# Substitutions in a minibinder against the Clostridium repressor DicA

The target was the transcriptional repressor DicA from Clostridium, possibly a single domain of it: MDIKRIIANNIYILRTKHDLTQQEFADKLSVKFTRGHISRIELANHIPSAEFIKAVSDAFNVSADWIMGTTGKEIPESSDTPIVTNVTTREVDLLLSFRALSNEVQHRILDLIQSILKSTS

The starting design was a 94-residue minibinder: RDRDRDRDRDRGRDREEKRRLIRRIFRGFLRLLEYLALERGKEGVRLFEDLSEEEQEELVELFLDLSEEELEHLEQFAENSVAVARDLRRRYRR

In silico complex, binder last:
């Protein structure tokens, strides 16, 4: 529903589908963007510019409409699940922010949870 | 040898600001865990406030090496965790 979250999810899907880090993704764009800029977009903390959307569209051969989720018959809307997918916007935000953490940070969080739950006194 | 001048804007926070941010992040995430335990009628789960000063310092140390961007991601994760926890509580309160 929110344009920032739609773009964040689609950029994440596109980047991981090509097996790219955020830095490598940024490096493929014809216009220079920092890794931090990609990160803010993937967190839905920034609405990307038209320049960014065009650069991604050009680099990965996807339509700007697909990036923004506005439609297109080639949109995987006919995919496996309804657009709603039984997840709330807040659950999407949680997933996006967790995915943005590095594997190392994810493991440290899990270790902390285990340590706290295992603490028996 | 490279210069860190390109990174000065990304490293706008000093060490004390990072420590405060990490404490806030940790507190938010543990609030989710504490909240879920309370929703299940469990007696006070010893989470954030049960950590010794030594444990809190160790946690802060684990996150001091993170970049500003990683810290922003972690802060967002903590905030989102609290938001989801509130949604879950609303479902159980009847």

The site was largely helical and ran from target R90 to S121. It combined the target's nonpolar L94, F98, L101, V105, I109, L112, I113 and I116 with its polar R90, E91, D93, S97 and R108. All structures and binding effects described here were computed, not measured. Each design was built on the running best, initially the starting sequence, and compared with it.

## E69N/F77Y

Binder E69 formed a salt bridge with target R35, while binder F77 lay against target L94, S97, F98, L101 and I109. With E69N/F77Y, the predicted interaction was undisturbed, and the starting design was retained. The salt bridge disappeared, but tyrosine kept every partner except target L101, suggesting that a similar aromatic ring could serve here.

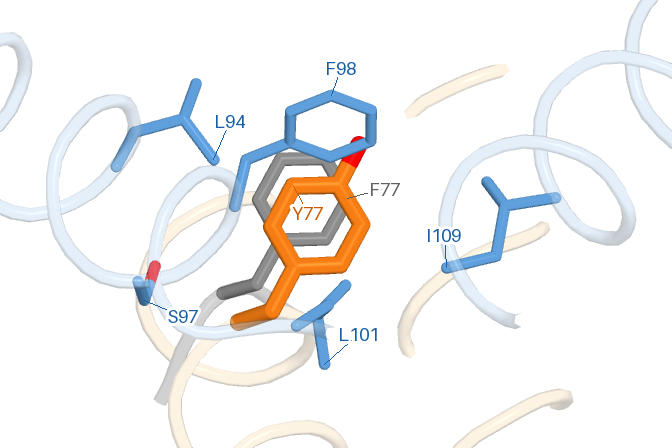
F77Y beside target L94, F98 and I109, with the old side chain gray, the new one orange and target residues blue. Here and below, any dashes link polar atoms that lie close in one sampled model; the discussion ignores those that don't recur across predictions.

## E69M/L74M/N80I/D87L

Binder E69 and D87 paired with target R35 and R90, binder L74 contacted target L101 and I109, and binder N80 hydrogen-bonded to target S97 and the D93 backbone. Placed in the running best, these substitutions shifted predicted binding very unfavorably and were discarded. No reliable pose emerged. Removing three polar side chains probably sacrificed bonds that nonpolar replacements could not make.

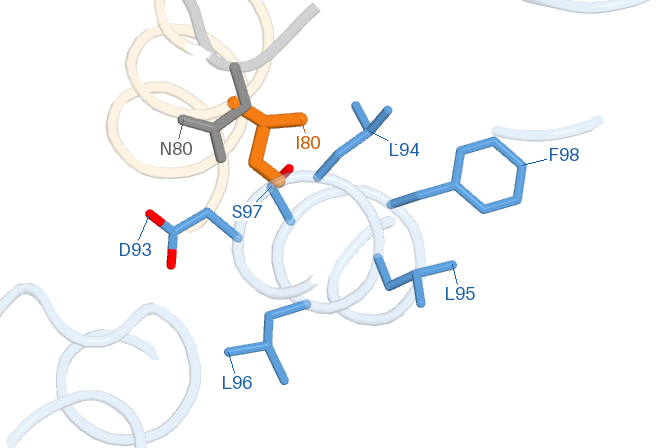
N80I near target D93, L94 and S97, overlaid on the earlier pose.

## L62F/F63L/H73F/F77L

Binder L62 grazed target R108, binder F63 met target I109, and binder H73 hydrogen-bonded to target S39 and the A100 backbone. Binder F77 covered the patch around target F98. Together, the substitutions strongly disfavored modelled binding and were dropped. The binder could not be placed with confidence, although exchanging two interface rings for smaller leucines may have left gaps.

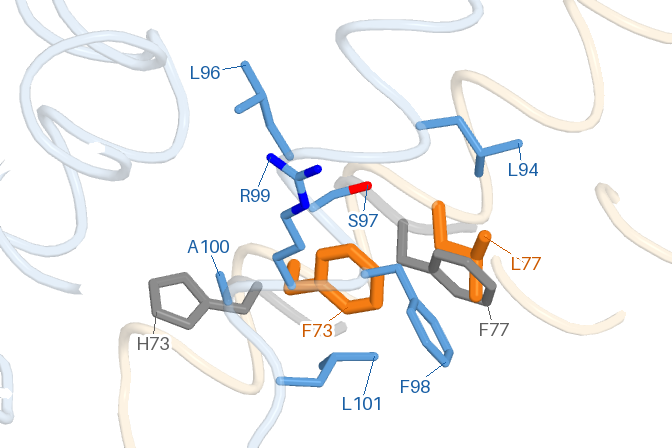
H73F/F77L near target S97, F98 and A100, overlaid on the earlier pose.

## E69D/H73A

Binder E69 paired with target R35, and binder H73 supplemented its hydrogen bonds by resting against target L43 and A100. In predicted binding, the E69D/H73A variant was essentially unchanged, so it was not adopted. Aspartate made no lasting contact, and alanine only brushed target A100 and L101. The original polar contacts therefore seemed to contribute little.

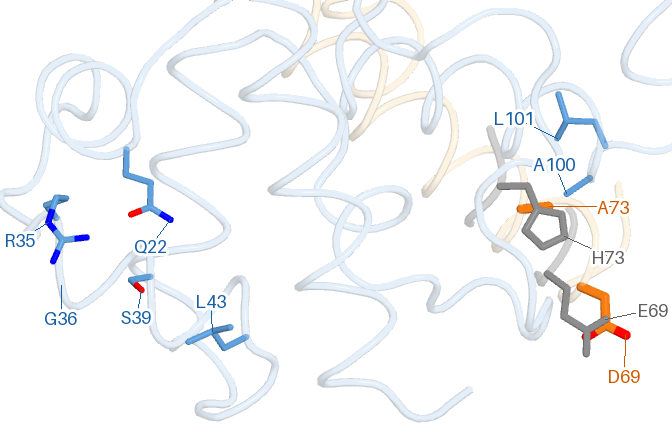
E69D/H73A with target R35, S39, L43 and A100.

## F63I/F77L

Binder F63 and F77 both touched target I109, with the latter also covering target L94 and F98. F63I/F77L was predicted to be a worse binder and was set aside. Its pose was uncertain. Both replacements were hydrophobic, so ring size or shape probably mattered at one or both positions.

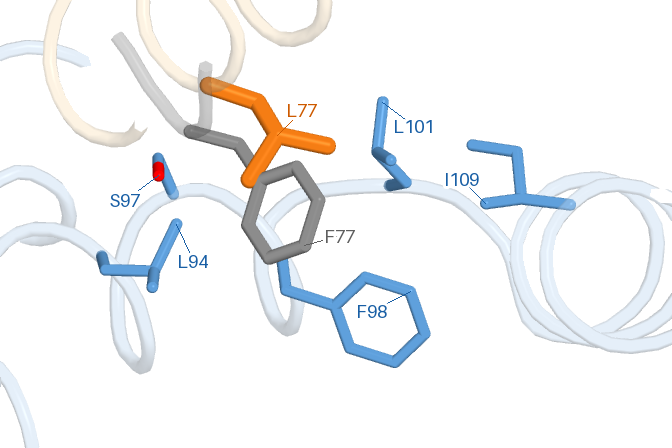
F77L among target L94, F98, L101 and I109.

## L66E/E69Q/E70R/H73N

Binder L66 rested on target V105, and binder E70 skimmed target L101 and S102. Binder E69 and H73 reached target R35 and S39, respectively. Adding these substitutions was expected to make binding much weaker, and none was kept. No dependable contacts could be assigned, but placing a charged glutamate against target V105 was one plausible cost.

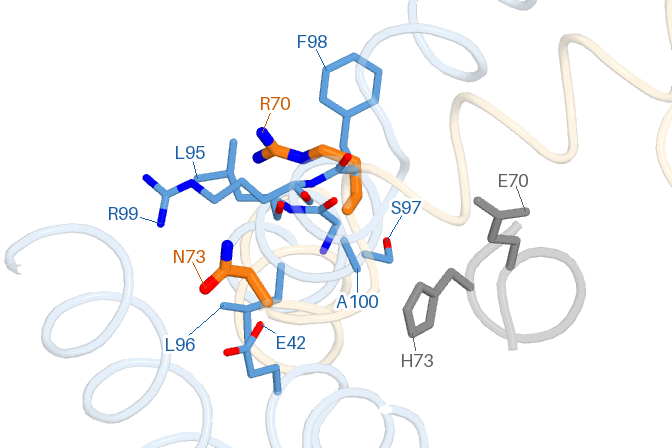
E70R/H73N near target E42, R99 and A100, overlaid on the earlier pose.

## R46K/D87E

Binder R46 lightly touched target S119, and binder D87 formed a salt bridge with target R90. R46K/D87E left the computed interaction undisturbed, and the running best stood. Lysine found no steady partner and binder F77 lost target L101, but glutamate preserved the salt bridge. Either acidic side chain apparently could reach the flexible arginine.

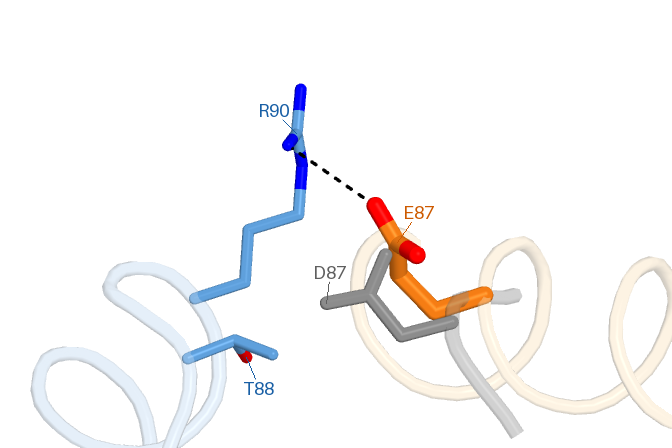
D87E beside target T88 and R90.

## L30I/H73A

Binder L30 lay against target I116, while binder H73 contacted target S39, L43 and A100. Placed in the running best, L30I/H73A left predicted binding about where it was and was not carried forward. Isoleucine retained target I116, consistent with its similar size and hydrophobicity. Alanine merely grazed target L101, and binder E69 lost its salt bridge, again suggesting that these polar contacts were dispensable.

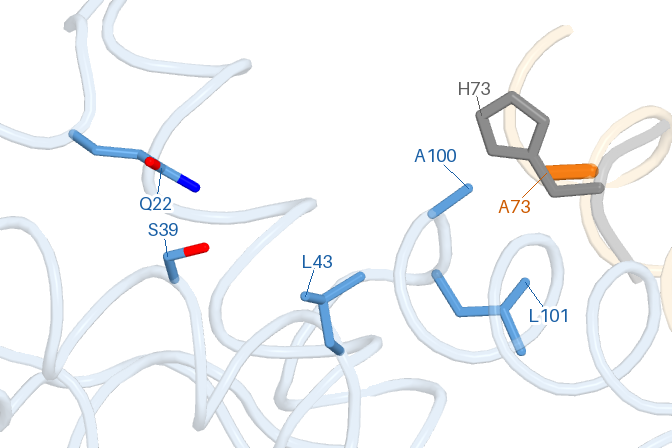
H73A with target S39, L43, A100 and L101.

## L62E/L74I/N80M/V84I

Binder L62 brushed target R108, and binder L74 met target L101 and I109. Binder N80 bonded to target D93 and S97, while binder V84 sat against target R90, E91 and L94. This combination strongly disfavored predicted binding and was rejected. Without a credible pose the cause remained open, though methionine could not have reproduced asparagine's hydrogen bonds.

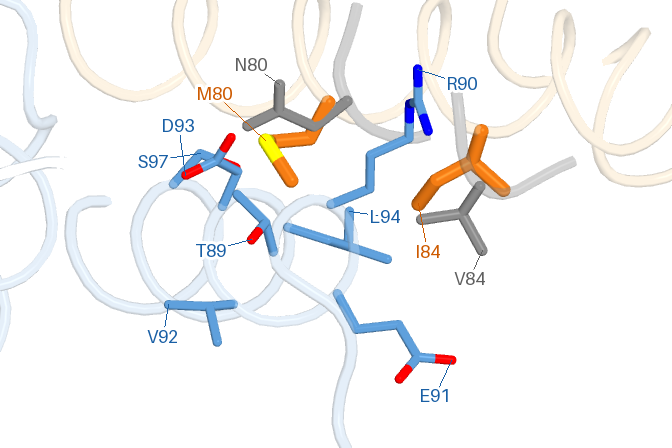
N80M/V84I near target R90, D93, L94 and S97, overlaid on the earlier pose.

## L30G/F63Y/E69D/N80F

Binder L30, F63 and E69 contacted target I116, I109 and R35, respectively, and binder N80 lay against target D93 and L94. In modelled binding, the variant was impaired, and it was not retained. Its placement was unresolved. Glycine's lack of a side chain or the loss of asparagine's hydrogen bonds could have contributed, but no substitution was isolated.

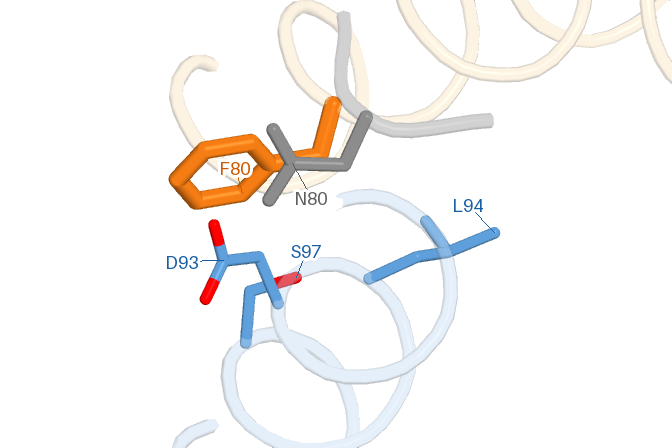
N80F beside target D93, L94 and S97.

## R46K/F63D

Binder R46 skimmed target S119, and binder F63 leaned on target I109. The prediction marked R46K/F63D as probably a worse binder, and it was dropped. No clear pose was obtained. Since R46K had been tolerated alongside D87E, the likelier cause was aspartate, whose charge would be costly to bury against isoleucine.

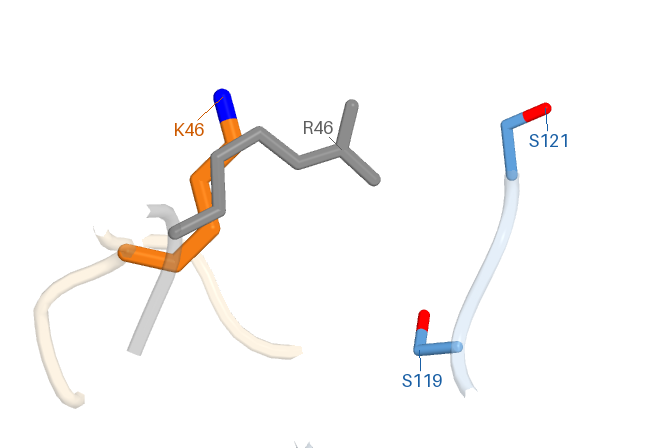
R46K near target S119 and S121, overlaid on the earlier pose.

## E70Q/L74Y

Binder E70 made glancing contact with target L101 and S102, while binder L74 nestled against target L101 and I109. Adding E70Q/L74Y was expected to weaken binding, so the starting design remained the running best. The new geometry was uncertain. Tyrosine may have been too bulky or polar for leucine's place, although the lost charge could also have mattered.

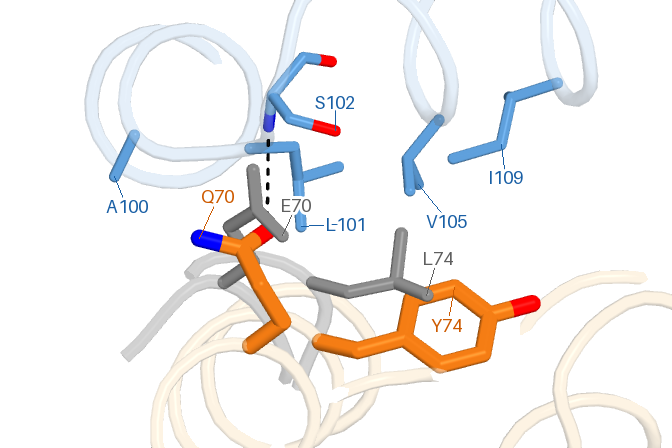
E70Q/L74Y with target L101, S102, V105 and I109.

## L62M/Q76I

Binder L62 scarcely reached target R108, while binder Q76 touched target L43 and S97 and hydrogen-bonded to target N45. Owing to L62M/Q76I, the predicted interaction was reinforced, and this design became the running best. Binder M62 formed a backbone hydrogen bond with target R108, and binder I76 kept only target L43. Elsewhere, binder R91 gained a salt bridge to target E91, and binder H73 stopped packing against target A100. These scattered changes suggested a small repositioning, attributable to neither substitution alone.

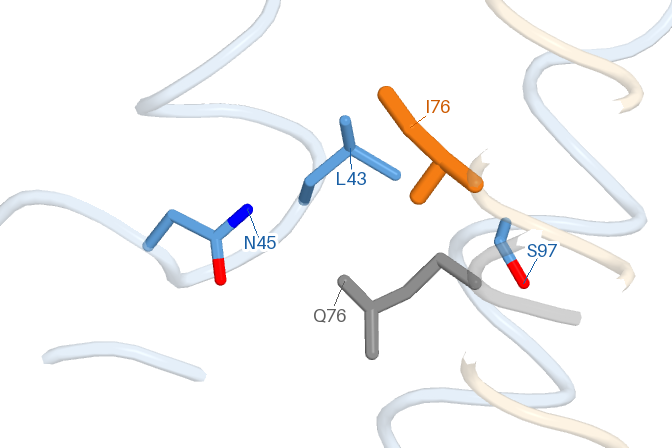
Q76I beside target L43, N45 and S97.

## R31A/E43P/H73A/D87A

Binder R31 had no stable partner, and binder E43 grazed target T120. Binder H73 bonded to the target A100 backbone, and binder D87 paired with target R90. Placed in the running best, these substitutions shifted computed binding unfavorably and were discarded. Binder A31 and P43 made no lasting contact, and A73 only brushed target A100 and L101. Binder A87 still touched target R90, but that salt bridge and the one from binder R91 were gone. Because H73A had been tolerated earlier, the lost charge pairs or a proline-constrained loop seemed likelier causes.

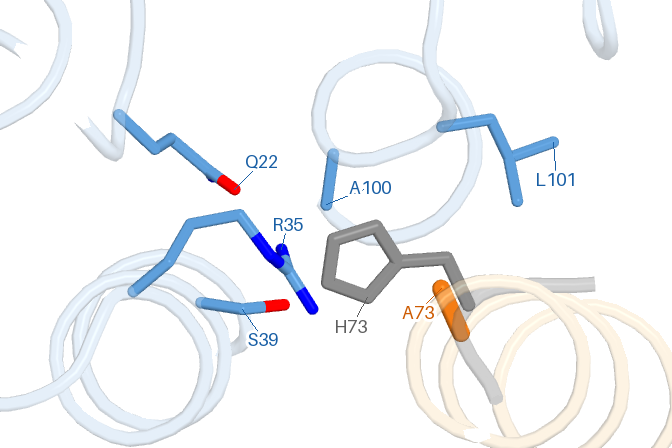
H73A with target S39, A100 and L101.

## D6E/R13Y/F29I/L51Y

Binder F29 rested on target I109 and I113, whereas binder D6, R13 and L51 had no persistent target contacts. The four substitutions favored predicted binding and joined the running best. Binder Y51 lightly touched target I116, and the other three new residues made no steady contact. The contacts did not explain the gain.

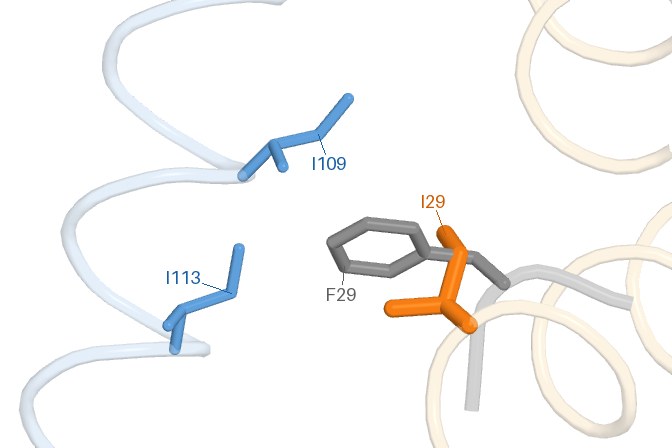
F29I beside target I109 and I113.

## F26L/F63Y

In the running best, binder F26 pressed against target L112, and binder F63 against target R108 and I109. In predicted binding, the F26L/F63Y variant was improved, and it was kept. Leucine only skimmed target L112, while tyrosine retained both partners. Its ring plausibly preserved packing while its hydroxyl suited the polar surroundings of arginine, but the two substitutions were not separated. F63Y had also appeared in an impaired design, so the accompanying changes probably mattered.

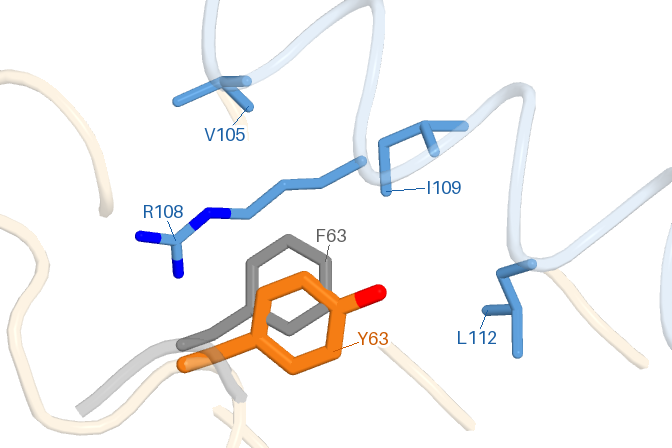
F63Y among target V105, R108, I109 and L112.

## The resulting design and the preferences of DicA

The overall best design carried D6E/R13Y/F26L/F29I/L51Y/L62M/F63Y/Q76I: RDRDRERDRDRGYDREEKRRLIRRILRGILRLLEYLALERGKEGVRLFEDYSEEEQEELVEMYLDLSEEELEHLEIFAENSVAVARDLRRRYRR

It was predicted to bind far better than the starting design, with moderate confidence in the modelled interface.

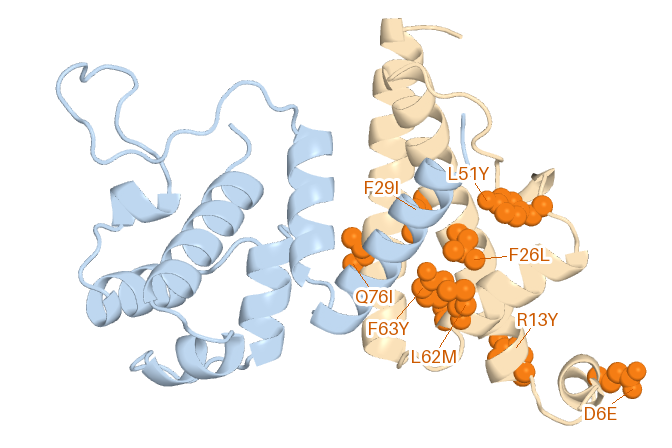
The final complex, with the target pale blue, the binder pale orange and side chains differing from the start as orange spheres.

The predictions favored a broad hydrophobic face. Binder L30, L33 and V45 gathered around target I116, while binder L66 and L74 together covered target L101, V105 and I109. Aromatic rings, either phenylalanine or tyrosine, appeared to suit binder positions 63 and 77. At the polar end, the favored arrangement kept binder N80 bonded to target D93 and S97, small nonpolar residues at binder positions 83 and 84, and an acid at 87 facing target R90. Binder M62 and I76 were favored as a pair, whereas E69 and H73 seemed replaceable.

The predictions argued against charge at binder positions 63 and 66, losing both rings at 63 and 77, replacing L74, and making N80 or D87 nonpolar. Each of these cautions was inferred from designs carrying several substitutions.